Edits to an antibody Fv against a CoA-binding protein from the FCB group

Target CoA-binding protein, whose residues carry no prefix: MNLSKYQNESVIRRLLNESKTIAVYGASNKIWRTSHNICKFLLEVGYEMIPVNPKYDEVLGVKCYPTLSDIETQIDIVDVFRHPSEVIPIAEEAVQIGAKSIWFQESVINEAAAEIASSCGLDVIMDRCILKEYNFLIN

Starting Fv, numbered sequentially along its heavy (H:) and light (L:) chains: VH: EVQLQESGPGLVKPGGSLSLSCAASGFTFSRSDMSWVRQTPERGLEWVAYIGDGSGPTYAPSTVKGRFTVSRDNAKNTLYLQMNSLTSEDTAVYYCAAIGENARLRLDYWGQGTLVTVSS VL: DIQMTQSPASLSASVGDRVTITCRASENVKNHLAWYQQKPGKSPKLLVYNAKSLQEGVPSRFSGSGSGTDFSLTISSLQPEDFATYYCQHNYKFPLTFGSGTKLEIK

Co-folded model of the target and the binder:
């Protein structure tokens, strides 16, 4: 698999500059989890961060949804913190609800999931940390 | 004031093709999702195409998938629907619709509608 | 695909009446349901979104209720301008589908 096709700098820059809403699939209240720190970061830099995890009612004071389909607003980025074996259904749901892009975080690598999303025209980022990309490309 | 205006009516023979356009004004077209919906007295309202902003992901129901292609030109504030392999089942009034700000899959604004007739 | 079953298909009522139109989804759509009004010769107009929220400019005599699979639109005091066909639509996921409509006629 050629990861570089899911790591295009101009696409990443456009997503980070133009997106308003970011759903964090796998958001956590455990402060040692990377997804928790990413949720906090996204709030700090001004995105509408929407946590998604059936385990929680809220994350960082923001209402948490059990599924992507429960979210009532447009979703610009679905930011995924799940094991690579679990992400195909997440990509399918992102497509079915009209999300604009899906972003698989570091070590989350699944080409079938990426192809499901890209075949419908979603932007796909894979194996990249949204915080690191923001700090490198925007700050 | 949001305004959506579909191209004028079309008459086409079965097996033929027709392209519809929709001119948009009164909102930031490039930042809005867009959709096409058709209507007949017999079948009512049927969603037939949806296109996102940004990368422009497209969606269509199985009834028209592969035959209908939705596209947009953000520089011209225009939505398009290319309809191929038409049959009499495709005769309908076709509406252009826009999704409101921060809305998801909801049809906030509708055009006037344009009649497409597929007849021998 | 999620099927939307709307009832009644038509009804007649007098000015001042309270009318209720129902819509049932074949699957749980949570609160992702919209209602549209279509007057003769006109395009549909959004009335209610998220099952219960009124679109801007819609008179307060309109209200939506329900969640999950069972939904209603109520007009608390029918006015002459309310004769129209009313459609429900789920916006839960693709494909988007509409109810078959309820034609409201004023006696």
């Amino acid at each position: 698999m050629n990861l570089s096709k899911y790591q295009n700098e101009s696409v990443i820059r456009r997503l980070l500059n133009e997106s308003k809403t970011i759903a964090v699939y796998g958001a956590s209240n455990k402060i040692w989890r990377t997804s928790h720190n990413i949720c906090k970061f996204l709030l700090e830099v001004g995105y509408e961060m929407i946590p998604v995890n059936p385990k929680y009612d809220e994350v960082l004071g923001v209402k948490c949804y059990p599924t992507l389909s429960d979210i009532e607003t447009q979703i610009d980025i679905v930011d995924v913190f799940r094991h690579p074996s679990e992400v195909i259904p997440i990509a399918e749901e992102a497509v079915q609800i009209g999300a604009k892009s899906i972003w698989f975080q570091e070590s989350v690598i699944n080409e079938a999931a990426a192809e499901i999303a890209s075949s419908c025209g979603l932007d796909v980022i894979m194996d990249r940390c949204i915080l690191k990309e923001y700090n490198f490309l925007i700050n | 004031e949001v305004q959506l205006q579909e191209s004028g009516p079309g008459l086409v023979k079965p097996g033929g093709s027709l392209s519809l356009s929709c001119a948009a004004s009164g909102f930031t077209f490039s930042r809005s999702d867009m959709s096409w919906v058709r209507q007949t007295p017999e079948r009512g309202l049927e969603w037939v195409a949806y296109i996102g902003d940004g990368s422009g992901p497209t969606y269509a129901p199985s009834t028209v998938k592969g035959r209908f292609t939705v596209s947009r030109d953000n520089a011209k504030n225009t939505l398009y629907l290319q309809m191929n392999s038409l049959t009499s089942e495709d005769t309908a009034v076709y509406y252009c619709a826009a999704i409101g700000e921060n809305a998801r899959l909801r049809l906030d604004y509708w055009g006037q509608g344009t009649l497409v007739t597929v007849s021998s | 695909d999620i099927q939307m079953t709307q009832s009644p298909a038509s009804l007649s009522a007098s000015v001042g009446d309270r009318v209720t139109i129902t819509c049932r989804a074949s699957e749980n759509v949570k609160n992702h349901l919209a209602w549209y009004q279509q007057k003769p010769g006109k395009s549909p107009k959004l009335l209610v979104y998220n099952a219960k929220s009124l679109q801007e400019g819609v008179p307060s005599r309109f209200s939506g209720s329900g969640s999950g699979t069972d939904f209603s639109l109520t007009i608390s005091s029918l006015q002459p301008e309310d004769f129209a066909t009313y459609y429900c639509q789920h916006n839960y996921k693709f494909p988007l589908t509409f109810g078959s409509g309820t034609k409201l006629e004023i006696k």

All structures and binding effects described here are computed rather than measured.

Trial 1 combines L to I at position H:105 with Y to A at position L:92. The modelled interface deteriorates sharply. Originally H:L105 rests against I97 and L:Y92 against S69, but the variant cannot be placed reliably. Moving a branch point and removing a ring may both loosen this packing.

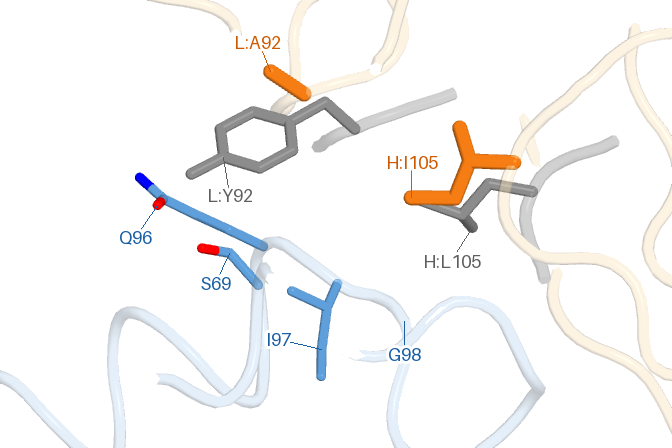
Positions H:105 (L to I) and L:92 (Y to A) near S69, Q96 and I97, with old side chains gray, new ones orange and target residues blue. These views use one predicted model apiece and draw its polar contacts as dashes; the discussion ignores those that don't recur across predictions.

Trial 2, Y to W at position H:59 and K to F at position L:30, is predicted to destabilize the complex severely. No dependable binding mode emerges. Phenylalanine cannot reproduce the salt bridge from L:K30 to D70, and tryptophan may be too bulky where H:Y59 meets V95.

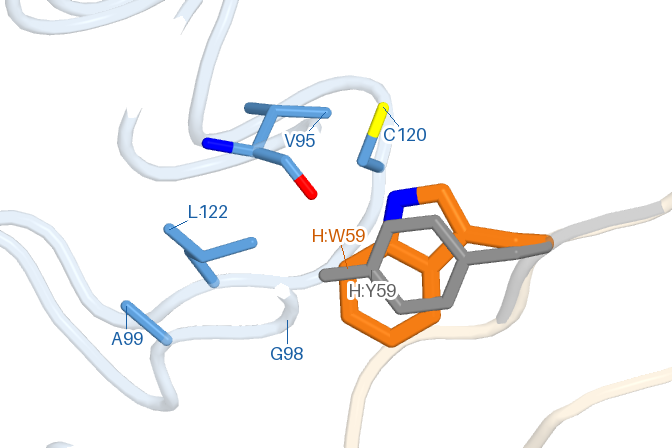
Y to W at position H:59 near V95 and C120, overlaid on the earlier pose.

Trial 3 makes R to N at position H:31 and Y to D at position H:59, giving a much poorer predicted binder. H:R31 had hydrogen-bonded to the E18 backbone, and H:Y59 had covered V95. The variant's placement is uncertain, but a carboxylate beside nonpolar V95 is a plausible liability.

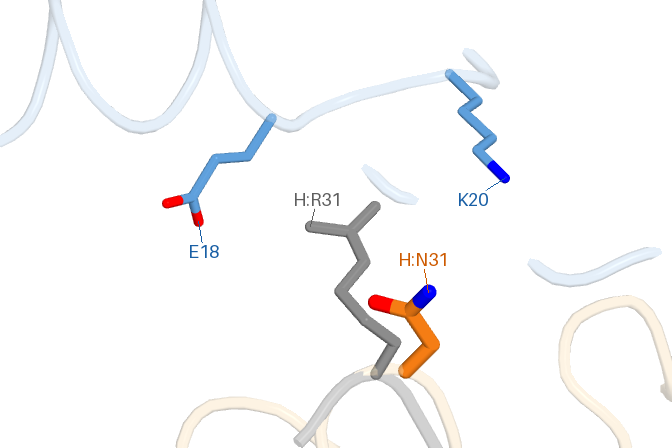
R to N at position H:31 near E18 and K20, overlaid on the earlier pose.

In trial 4, N to G at position H:102 and A to P at position H:103 make the modelled interface deteriorate greatly. H:N102 had formed a backbone hydrogen bond with Q74, which H:A103 only grazes. The model finds no convincing arrangement, perhaps because flexible glycine and constrained proline reshape CDR-H3.

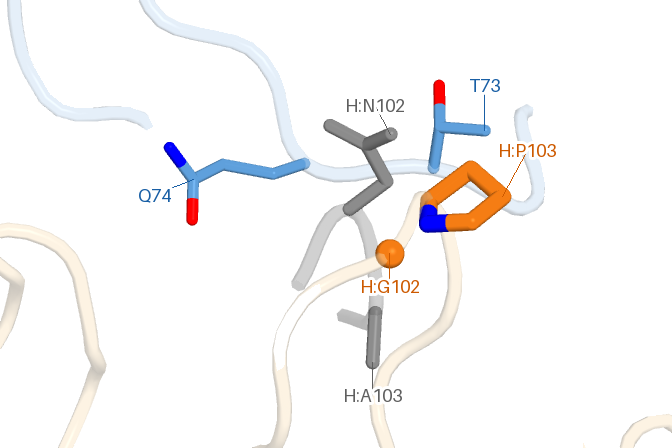
Positions H:102 (N to G) and H:103 (A to P) near T73 and Q74, overlaid on the earlier pose.

Trial 5 pairs N to G at position L:31 with F to L at position L:94 and is predicted to destabilize the complex. Glycine gives up the hydrogen bond to E72, whereas leucine keeps both the backbone bond and the packing with Q96. The lost E72 bond is the likelier cause, though the edits are not separated.

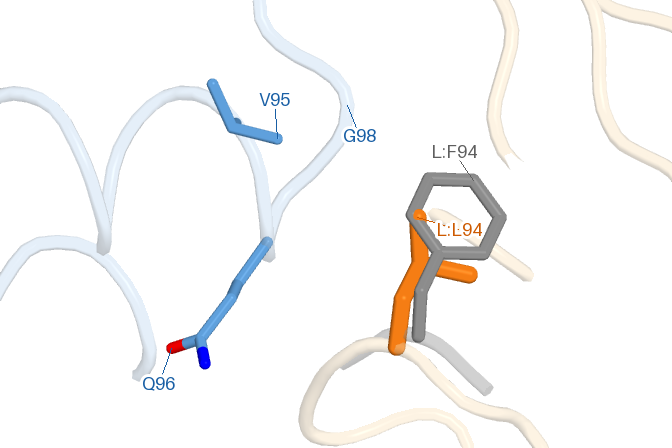
F to L at position L:94 near V95, Q96 and G98.

Trial 6 introduces R to K at position H:31, G to Q at position H:54, Y to Q at position H:59 and Y to F at position L:92. The modelled interface improves, and this variant becomes the current lead. H:K31 drops the bond to E18 but also the close approach to positively charged K20. H:Q54 makes no lasting contact, H:Q59 only brushes V95 and C120, and L:F92 still lies against S69. H:P57 gains packing on K100. Reduced repulsion may help, but no single edit can be credited.

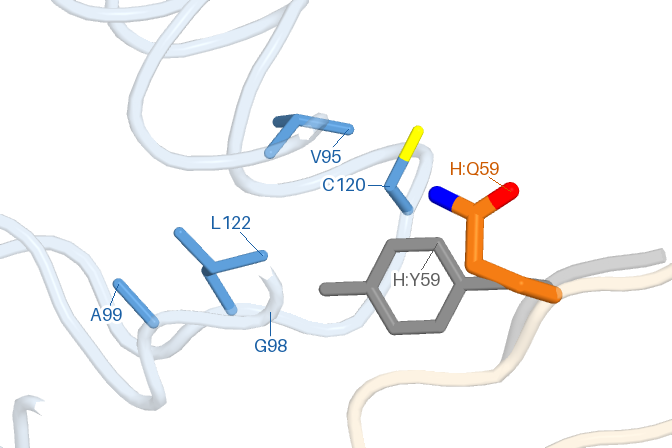
Y to Q at position H:59 near V95, C120 and L122.

Trial 7, R to Y at position H:104 and H to V at position L:32, yields a far poorer predicted binder with no reliable placement. In the current lead, H:R104 hydrogen-bonds to the S69 and I71 backbone and lies along T73, Q74 and I97. L:H32 also bonds to the S69 backbone and leans on E72. Tyrosine lacks arginine's spread of donors and valine's side chain has none, so this backbone recognition probably fails.

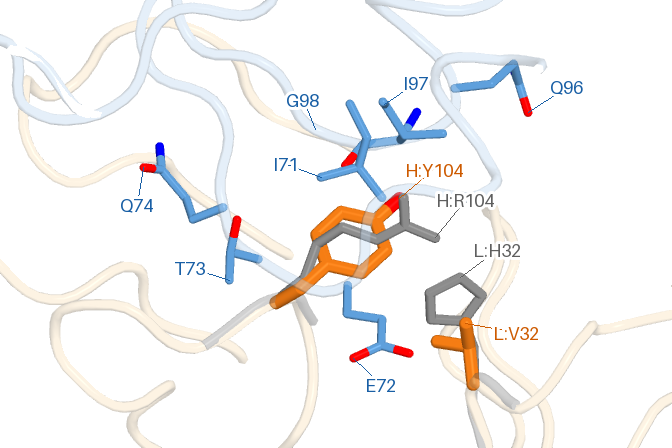
Positions H:104 (R to Y) and L:32 (H to V) near I71, E72, T73 and I97, overlaid on the earlier pose.

Trial 8 comprises Y to S at position H:50, N to S at position L:31, F to R at position L:92 and K to F at position L:93. The modelled interface deteriorates. H:S50 loses a faint contact with G98 and K100, but L:S31 keeps the E72 bond, L:F93 still packs against Q96, and L:R92 adds a bond to S69. Elsewhere H:Q59 gains a bond to the V95 backbone, while the backbone bonds from H:T58 to C120 and H:N102 to Q74 disappear. These remote losses suggest a shift that outweighs the gains.

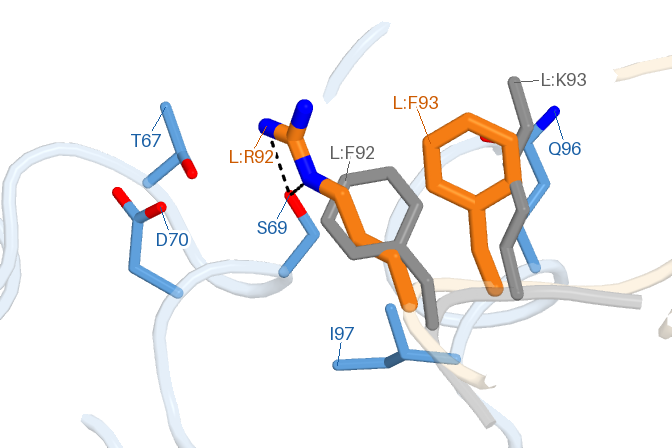
Positions L:92 (F to R) and L:93 (K to F) near S69, D70 and Q96.

Trial 9 brings together D to Y at position H:53, P to F at position H:57, N to Y at position L:31 and H to R at position L:32. These edits are predicted to destabilize the complex greatly. H:Y53 exchanges the K100 salt bridge for packing and hydrogen bonds to Q74 and D76. H:F57 spreads over G98 and C120 through L122, bonding to the G121 backbone. L:Y31 leaves E72, and L:R32 bonds to the backbone of D70 and I71 instead of S69. The new contacts apparently cannot replace the native polar pairings.

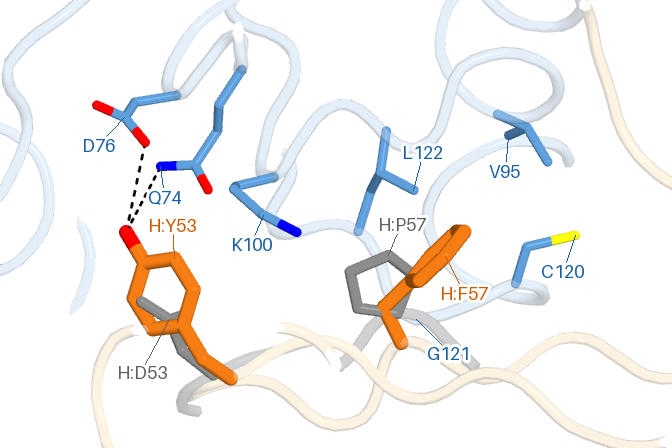
Positions H:57 (P to F) and H:53 (D to Y) near Q74, D76, K100, G121 and L122.

With G to L at position H:56 and N to H at position L:50, trial 10 leaves the modelled interface about as good as before, and the current lead stays. Leucine settles against G121, while histidine, like asparagine, scarcely reaches E72. The backbone bond from H:T58 to C120 is lost, possibly cancelling the added packing.

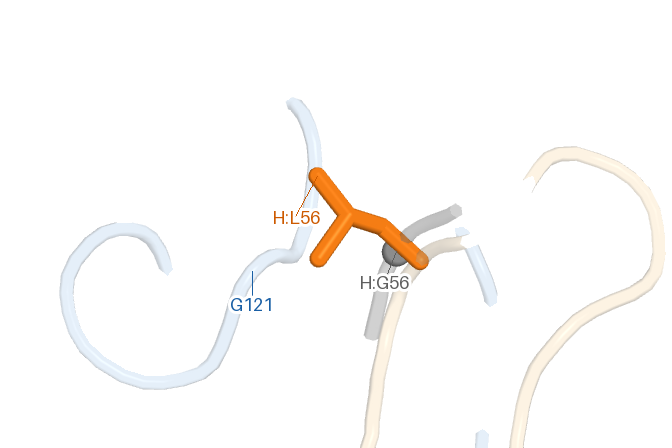
G to L at position H:56 beside G121.

Trial 11 makes F to M at position L:92 and F to W at position L:94, producing a better predicted binder that becomes the current lead. L:W94 retains the backbone bond and packing with Q96, no longer packs on G98, and adds a hydrogen bond to the V95 backbone, presumably through its indole NH. L:M92 sits only loosely near S69, Q96 and I97. H:R104 gains packing on E72 and L:K30 on D70, while H:L105 leaves I97. The new donor is a plausible contributor, although its effect is not isolated.

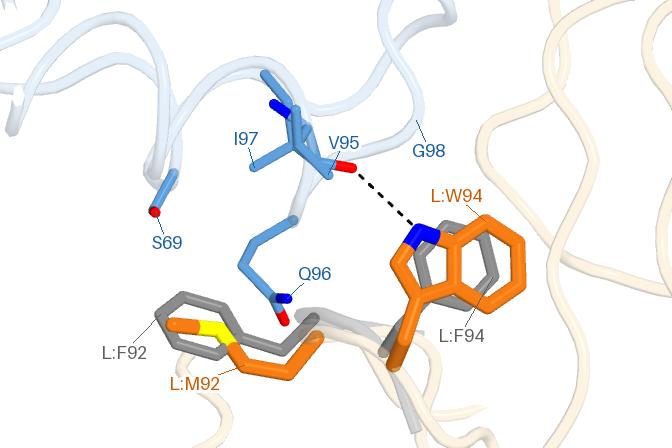
Positions L:94 (F to W) and L:92 (F to M) near S69, V95, Q96 and I97.

In trial 12, P to I at position H:57 and R to Y at position H:104 cause a large deterioration of the modelled interface. H:P57 had nestled against K100, G121 and L122, and H:R104 had held the S69 and I71 backbone. As in trial 7, a variant with H:Y104 cannot be positioned with confidence, which casts suspicion on that edit.

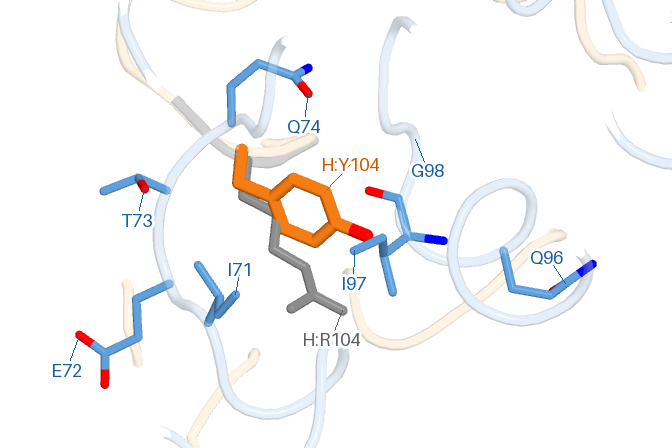
R to Y at position H:104 near I71, E72, T73 and I97, overlaid on the earlier pose.

Trial 13, D to T at position H:53 and Q to T at position H:54, gives a poorer predicted binder. The salt bridge to K100 dwindles to a glancing contact, while position H:54 stays peripheral, skimming R14 as well as E18. Together with trial 9, this suggests that K100 favors a negative charge at H:53.

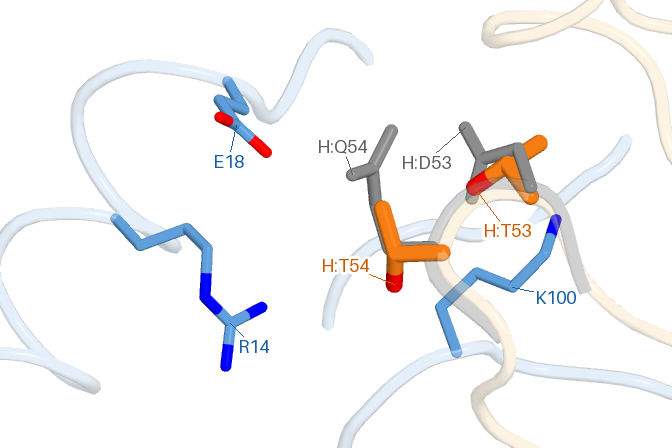
Positions H:53 (D to T) and H:54 (Q to T) near R14, E18 and K100.

Trial 14 combines P to D at position H:57, A to H at position H:103, R to Y at position H:104 and N to G at position L:31. The set is predicted to destabilize the complex severely, and no trustworthy arrangement results. It alters the proline against L122, the small residue beside Q74, the arginine holding the target backbone and the donor to E72, so the cause cannot be assigned.

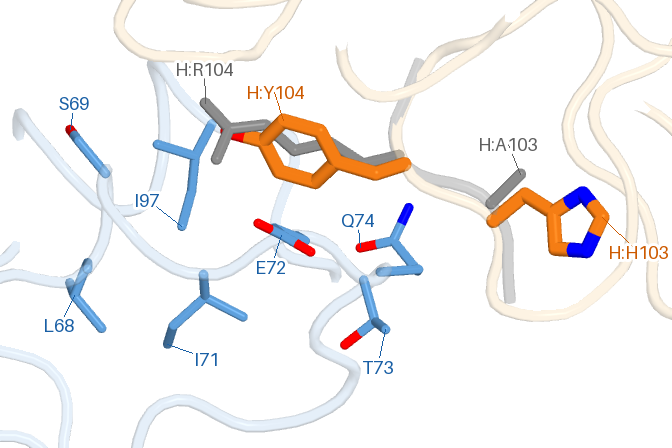
Positions H:104 (R to Y) and H:103 (A to H) near S69, I71, T73 and Q74, overlaid on the earlier pose.

The best design is that of trial 11, a far better predicted binder than the starting Fv, with a confidently modelled interface. It carries H:K31, H:Q54, H:Q59, L:M92 and L:W94.

Final sequence: VH: EVQLQESGPGLVKPGGSLSLSCAASGFTFSKSDMSWVRQTPERGLEWVAYIGDQSGPTQAPSTVKGRFTVSRDNAKNTLYLQMNSLTSEDTAVYYCAAIGENARLRLDYWGQGTLVTVSS VL: DIQMTQSPASLSASVGDRVTITCRASENVKNHLAWYQQKPGKSPKLLVYNAKSLQEGVPSRFSGSGSGTDFSLTISSLQPEDFATYYCQHNMKWPLTFGSGTKLEIK

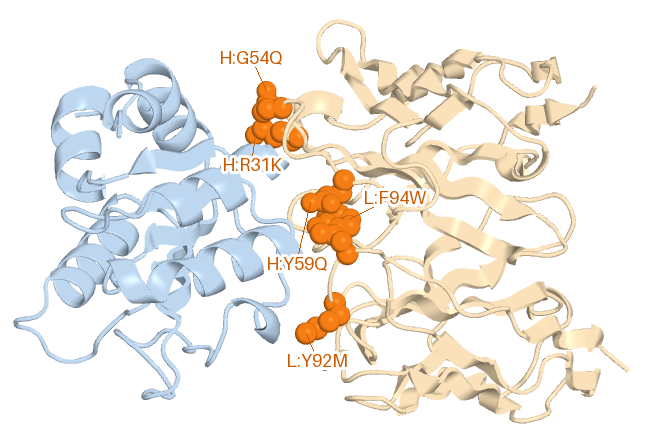
The final complex, with the target pale blue, the binder pale orange and side chains that differ from the start as orange spheres.

The predictions favor a binder that matches this target's charges and satisfies its exposed backbone. K100 pairs with acidic H:D33 and H:D53, and D70 with basic L:K30. The stretch from S69 to Q74 calls for hydrogen-bond donors: arginine at H:104 and histidine at L:32 for its backbone, and a small polar residue such as asparagine at L:31 for E72. The H:N102 backbone pairs with Q74. Compact H:P57 fits against K100, G121 and L122, while L:K93 and L:W94 pack on Q96, with tryptophan also bonding to the V95 backbone.

Positions H:31, H:54, H:59 and L:92 accept some substitutions. Because edits always come in groups, the cautions are inferences: avoid tyrosine at H:104, glycine and proline together at H:102 and H:103, and removal of the partners of K100, D70 or E72. Extra contacts bought at the expense of these pairings are not favored.